# Designing a minibinder for a DnaT-like ssDNA-binding protein from Methanothrix sp.

Target sequence: MTEFSDSYIETDAELEALIGADPRASAIALKALAAASQEWYCAEATRHIDQLRLRGDKYDSTQDRAFPRVIDGIIVGDSDQNAVVPDDVLRACMEEAIALYAYYASTSEQKRASLQAQGVKSYSIGDLS

Starting binder: MKERDAKYLAKFLKDIAPYYDGREDVSLEEIEEFIEENKDDKTYRELRDAVYDRIDEIYEERR

Predicted starting complex, target first:
Amino acid sequence: MTEFSDSYIETDAELEALIGADPRASAIALKALAAASQEWYCAEATRHIDQLRLRGDKYDSTQDRAFPRVIDGIIVGDSDQNAVVPDDVLRACMEEAIALYAYYASTSEQKRASLQAQGVKSYSIGDLS
Amino acid sequence: MKERDAKYLAKFLKDIAPYYDGREDVSLEEIEEFIEENKDDKTYRELRDAVYDRIDEIYEERR
């Protein structure tokens, strides 16, 4: 188990649990990445959430992350109002991480596909499967 | 931006919608339509910010 820095999703095990049996190719691929790569996508997704125009205020004014929050006088965390990151925020972080991976993987695949159409074989990654 | 990437953006926004300081009345269908119309000439972040502006525009039209 690898701990993630700067991420609402705190470990590779938590990311795996959130993805679960999701059949999307990008979700399967993200789940299979090295933990350091997964951390990068989860941390970037976390920054994207924190940049949103969010309701209410930080639960603790000194916390680094936007969540947990207080909205309309209510601690927004779990169903008992514990000051934790809400489950649907964790799901949003996972969805954004998958989307970021899909974007970057698509860009790389488009470049490789263009080279293959020109008759260039993979010269540095021919052993990848 | 590919159609699959636009669907990912819409799904992300749906998950975060309860916490977003915007107009809860704006439907995912309206957001998805806007995303589809604008995906080709914007980065992910630019499109996301444009969606915020579109939400405000829709709100003002319906006041």

All structures here are computed, and every effect on binding is inferred from those models rather than measured.

## 1. Positions 15 and 21

Q: What happens with arginine in place of the binder's Asp15, in helix 1, and glutamate in place of Asp21, in the following loop?

A: Predicted affinity increases, and this variant becomes the incumbent. Asp15 sits near the target's like-charged Glu95, whereas Arg15 forms a salt bridge with Asp88 and packs against Ala92 and Arg91, despite the latter's positive charge. Glu21 keeps the backbone hydrogen bond to target Arg53 but leaves Leu54. The binder gives up Lys11's salt bridge to Glu95 and Tyr19's hydrogen bond to Asp88. Better charge matching at 15 is a plausible cause, though neither mutation is tried alone.

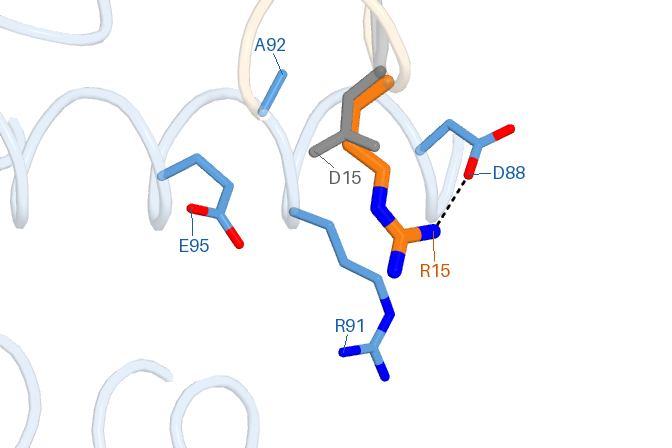
Arginine in place of Asp15 beside target Asp88, Arg91, Ala92 and Glu95, with the old side chain gray, the new one orange and target residues blue. Only one of the repeated predictions is pictured each time, with dashes for its possible hydrogen bonds; some don't hold up in repeat predictions, and the text doesn't count them.

## 2. Position 18

Q: How does the binder fare with threonine in place of Pro18, late in helix 1?

A: Predicted binding is reduced, so the incumbent stays. Pro18 hydrogen-bonds through its backbone to target Arg55, while the variant cannot be placed reliably on the target. Threonine could make the same bond, which suggests that proline's ring helps by shaping the backbone.

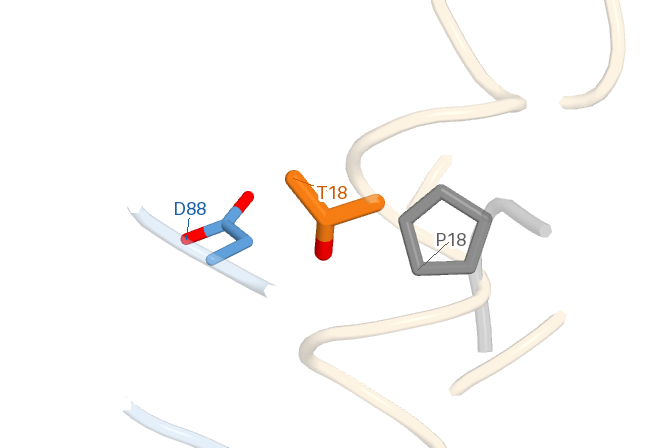
Threonine in place of Pro18, with target Asp88.

## 3. Position 20

Q: What is the effect of phenylalanine in place of the binder's loop residue Tyr20?

A: Predicted binding is essentially unchanged, and Tyr20 is kept. Either ring rests on target Leu52, so the hydroxyl appears to add little.

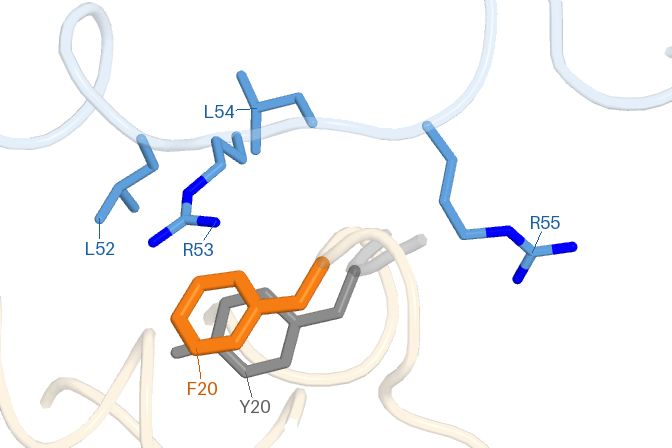
Phenylalanine in place of Tyr20, near target Leu52, Arg53, Leu54 and Arg55.

## 4. Position 12

Q: What follows from arginine in place of Phe12, in the binder's first helix?

A: The calculation disfavors it, and Phe12 remains. Its ring lies against target Ile49, Ala92 and Glu96, and with arginine no dependable binding arrangement emerges. Despite the nearby glutamate, this partly nonpolar patch probably suits a hydrophobic ring better than a charge.

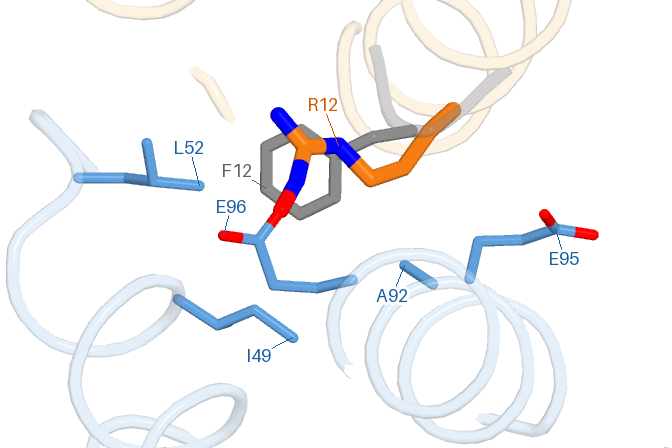
Arginine in place of Phe12, among target Ile49, Leu52, Ala92, Glu95 and Glu96.

## 5. Positions 12 and 18

Q: How does the binder respond to tryptophan in place of Phe12 and arginine in place of Pro18?

A: Predicted affinity decreases sharply, and both mutations are dropped. The modelled complex is too uncertain to show what replaces Phe12's packing or Pro18's bond to target Arg55. Tryptophan may be too bulky, but losing proline is already costly in variant 2, so the blame cannot be divided.

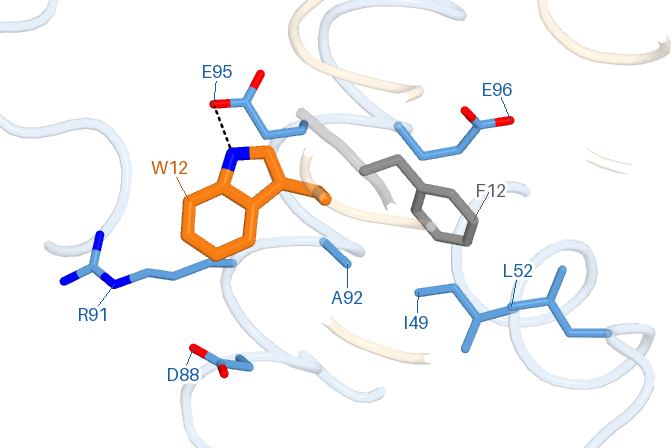
Tryptophan in place of Phe12, surrounded by target residues including Ile49, Leu52, Ala92 and Glu96.

## 6. Positions 15 and 19

Q: What about glutamine in place of Arg15 and valine in place of Tyr19, both in binder helix 1?

A: This variant underperforms in silico and is set aside. Its position on the target is uncertain. Neutral glutamine cannot reproduce the salt bridge to target Asp88, and valine is probably too short to cover Phe67, Val76 and Val89 as tyrosine does. Either loss could be responsible.

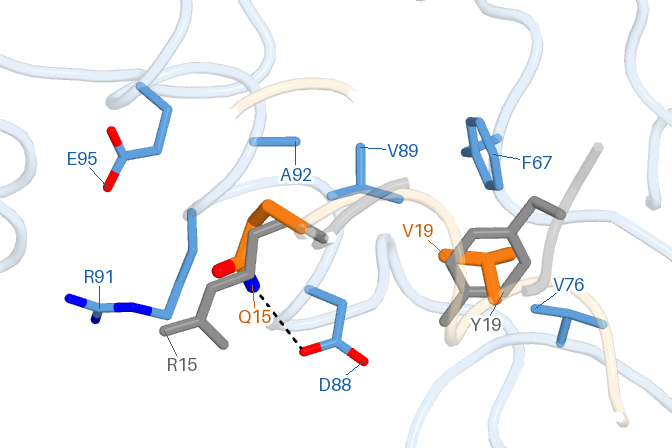
Valine in place of Tyr19 and glutamine in place of Arg15, with target Phe67, Val76, Asp88, Val89 and Arg91.

## 7. Position 19

Q: What does phenylalanine in place of the binder's Tyr19 do?

A: Predicted binding is improved, making this the new incumbent. Phe19 retains the backbone hydrogen bond to target Arg55 and the packing on Phe67, Val76 and Val89, and also meets Pro86 and Asp88. Tyrosine's hydroxyl has lacked its bond to Asp88 since variant 1, so removing it may let the ring settle into this largely hydrophobic pocket.

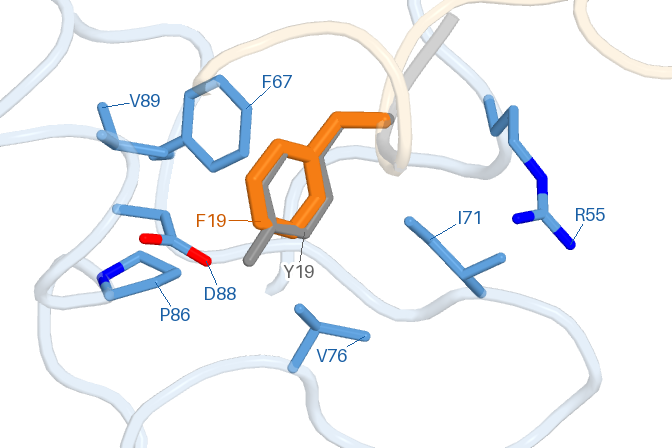
Phenylalanine in place of Tyr19, among target Arg55, Phe67, Ile71, Val76, Pro86, Asp88 and Val89.

## 8. Positions 43 and 45

Q: What comes of aspartate in place of the binder's loop residue Thr43, with leucine in place of Arg45 in helix 3?

A: The pair outperforms the incumbent in silico and is carried forward. Thr43 only grazes target Tyr103, whereas Asp43 packs against it and forms a hydrogen bond. Leu45 gives up arginine's hydrogen bond to Tyr104 but still lies on Tyr103, whose ring should suit a nonpolar partner. This variant alone cannot show which mutation matters.

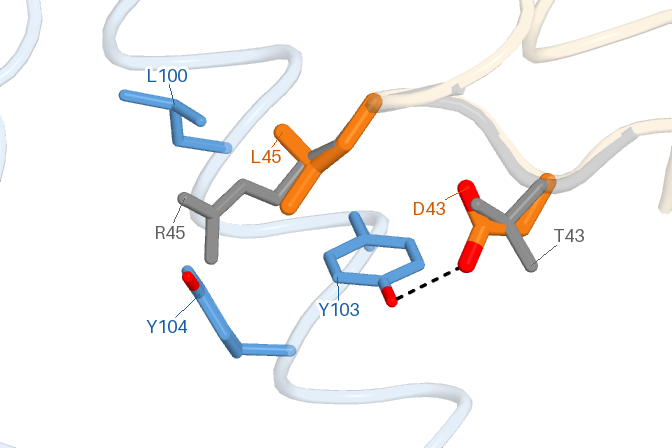
Leucine in place of Arg45 and aspartate in place of Thr43, beside target Leu100, Tyr103 and Tyr104.

## 9. Positions 8 and 56

Q: How does the binder do with leucine in place of both Tyr8, in helix 1, and Asp56, in helix 3?

A: Predicted affinity decreases, and neither mutation is kept. Tyr8 spans target Arg24, Ser26, Ile98, Ala99 and Ala102, but Leu8 reaches only Ala99. Leu56 touches Arg53 without aspartate's salt bridge, and binder Phe12 slips off Leu52. Lost coverage and lost charge pairing may both contribute.

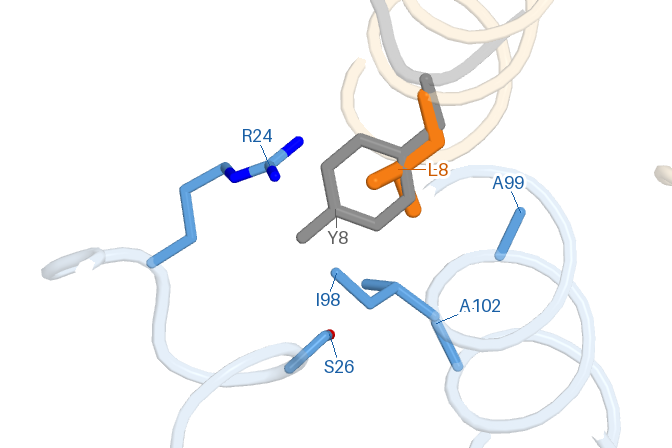
Leucine in place of Tyr8, with target Arg24, Ser26, Ile98, Ala99 and Ala102.

## 10. Position 48

Q: What happens with isoleucine in place of Arg48, in the binder's third helix?

A: The calculation strongly disfavors this variant, so Arg48 stays. Arginine packs against target His48 and forms a salt bridge with Glu96, while isoleucine yields no trustworthy complex. A short, branched hydrocarbon probably leaves these polar residues without a partner.

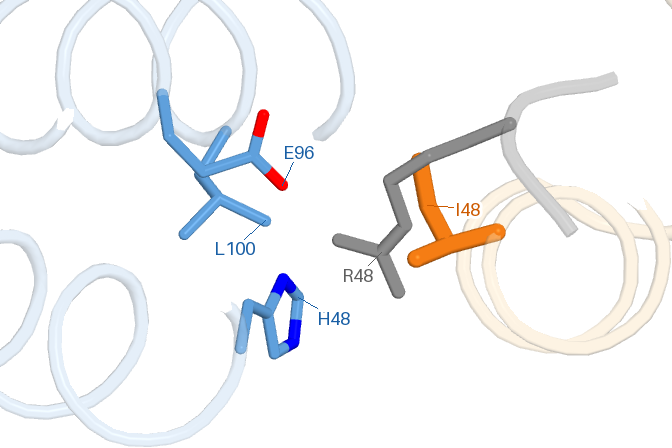
Isoleucine in place of Arg48, facing target His48, Glu96 and Leu100.

## 11. Positions 18 and 45

Q: What results when the binder has aspartate in place of Pro18 and glutamate in place of Leu45?

A: Predicted binding is greatly reduced, and the incumbent stands. Neither new residue keeps consistent contact with the target, so the bond to Arg55 and leucine's packing on Tyr103 disappear. Binder Arg4 also lets go of Ala102, and Lys11 of Arg24. Losing proline's rigidity and putting a charge by the aromatic ring are both plausible causes.

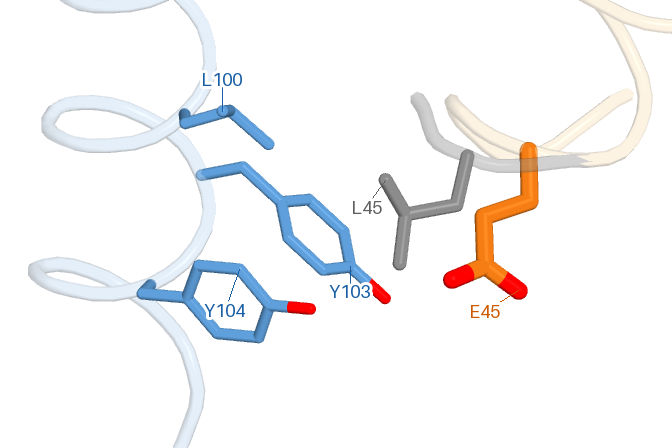
Glutamate in place of Leu45, near target Leu100, Tyr103 and Tyr104.

## 12. Positions 19 and 45

Q: How does lysine in place of the binder's Phe19 combine with tyrosine in place of Leu45?

A: The variant underperforms by a wide margin in silico and is discarded. No reliable placement is found. Lysine would bring a charge to the hydrophobic pocket around target Phe67, Val76 and Val89, a likely penalty, though tyrosine might also fit poorly against Tyr103.

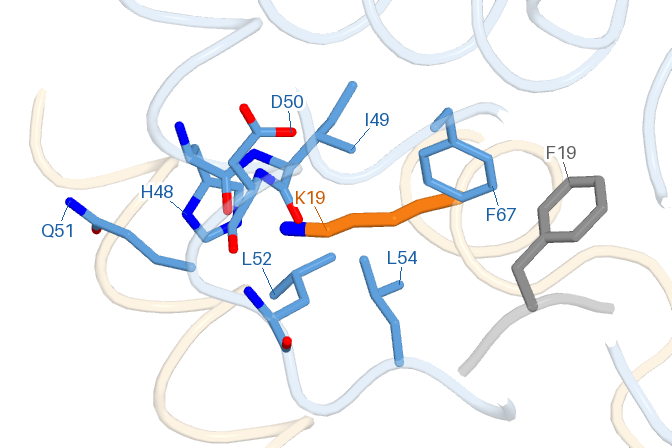
Lysine in place of Phe19, with the variant laid onto the earlier design's pose and target residues including Ile49, Leu52, Leu54 and Phe67 drawn.

## 13. Position 43

Q: What is the effect of threonine in place of the binder's Asp43, restoring the original residue?

A: Predicted affinity holds about level, and the incumbent keeps Asp43. Threonine still packs on target Tyr103 but makes no hydrogen bond to it. That bond therefore seems dispensable, pointing to Leu45 as the main source of the gain in variant 8.

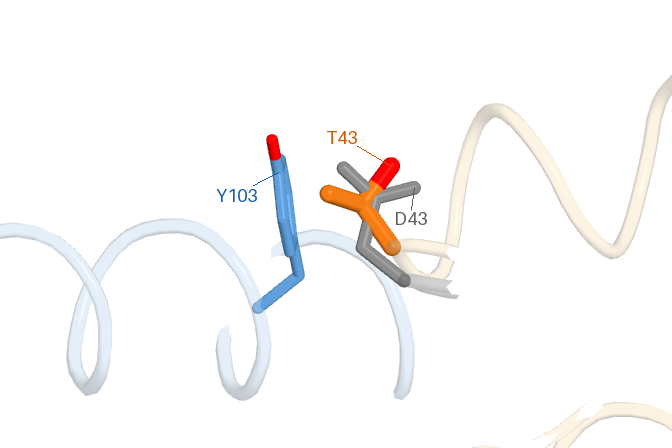
Threonine in place of Asp43, beside target Tyr103.

## 14. Positions 8 and 15

Q: What follows from aspartate in place of Tyr8 and alanine in place of Arg15 in the binder?

A: The calculation disfavors the pair, which is not retained. Asp8 gains a salt bridge to target Arg24 and still touches Ala99, but abandons Ser26, Ile98 and Ala102. Ala15 keeps only Ala92, losing the bridge to Asp88, and binder Phe12 leaves Leu52. The new charge pair apparently cannot offset the combined losses.

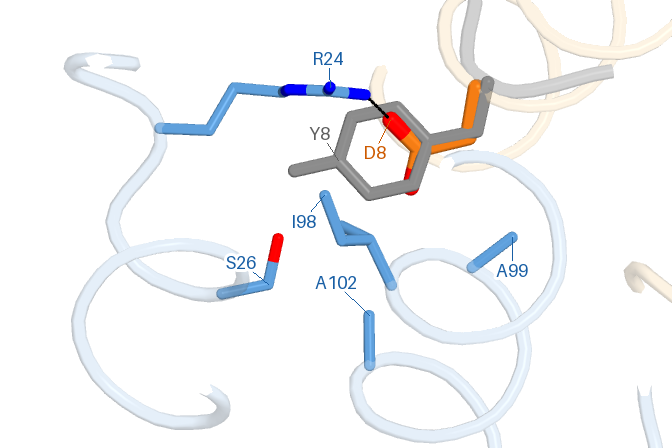
Aspartate in place of Tyr8, with target Arg24, Ser26, Ile98, Ala99 and Ala102.

## 15. Positions 11 and 45

Q: What about glutamate in place of Lys11, in binder helix 1, together with arginine in place of Leu45?

A: Predicted affinity decreases steeply, leaving the incumbent as it is. Glu11 escapes lysine's proximity to the target's positive Arg24 but now sits by the negative Glu95. Arg45 still touches Tyr103. Binder Tyr8 trades packing on Ser26 for a hydrogen bond, and Arg4 loses its bond to Ala102's backbone. Repulsion and the loss of leucine may both count, though these modest contact changes do not fully explain so large a drop.

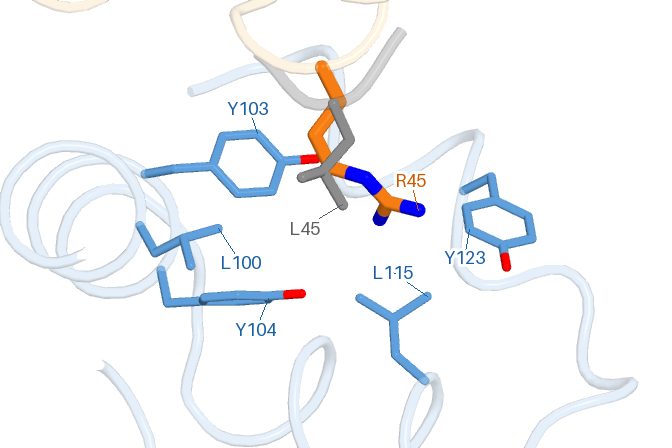
Arginine in place of Leu45, with target residues including Leu100, Tyr103 and Tyr104.

## 16. Position 48

Q: How does the binder fare with glutamine in place of Arg48?

A: Predicted binding is about the same, and Arg48 is retained. Gln48 hydrogen-bonds to target His48 and Glu96, replacing the salt bridge. Binder Phe12 loses contact with His48 and Leu52, and Glu60 its bridge to Arg53, with little net effect. Taken with the isoleucine result, this suggests that position 48 needs hydrogen bonding more than charge.

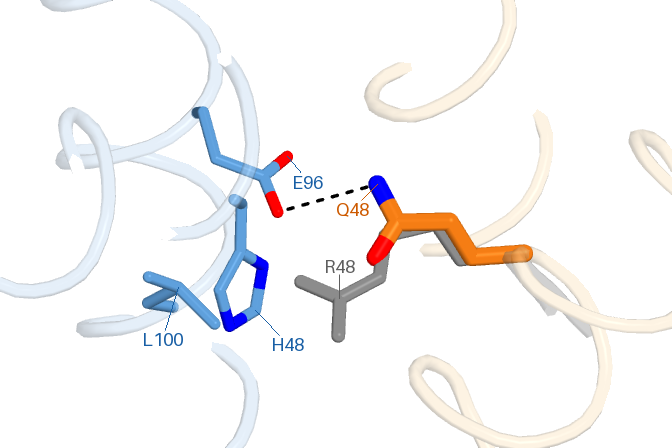
Glutamine in place of Arg48, facing target His48, Glu96 and Leu100.

## What the predictions favor

The best design overall is variant 8, which carries Arg15, Phe19, Glu21, Asp43 and Leu45. Its interface is modelled with confidence, and its predicted binding is far better than that of the starting binder.

Final binder: MKERDAKYLAKFLKRIAPFYEGREDVSLEEIEEFIEENKDDKDYLELRDAVYDRIDEIYEERR

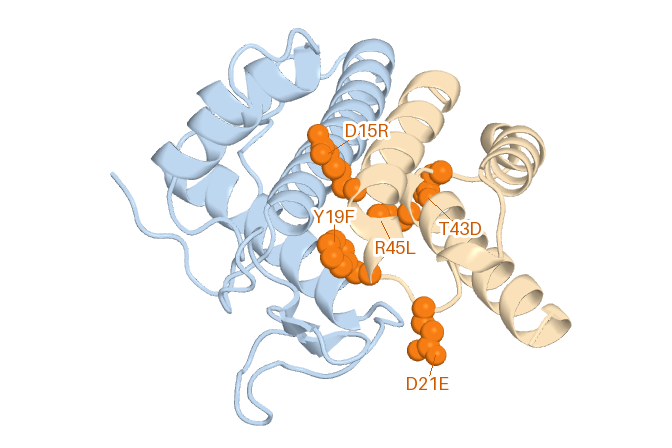
The whole final complex, with the target pale blue, the binder pale orange and side chains that differ from the start as orange spheres.

Along binder helix 1, the predictions favor phenylalanine at 19 for the target's Phe67, Val76 and Val89 pocket, phenylalanine at 12 against Ile49 and Ala92, and proline at 18, where the backbone meets Arg55. Paired mutations also support, less directly, a broad ring at 8 over Ile98, Ala99 and Ala102, and arginine at 15 opposite Asp88.

In helix 3, the models favor leucine at 45 against target Tyr103 and a long hydrogen-bonding side chain, arginine or glutamine, at 48 facing His48 and Glu96. The loops allow some freedom: tyrosine or phenylalanine at 20, and aspartate or threonine at 43.

The clearest things to avoid are arginine at 12, threonine at 18 and isoleucine at 48. On evidence from paired mutations only, the calculations also discourage shrinking the ring at 8, a small or charged residue at 19, glutamate at 11 beside target Glu95, and a charge at 45.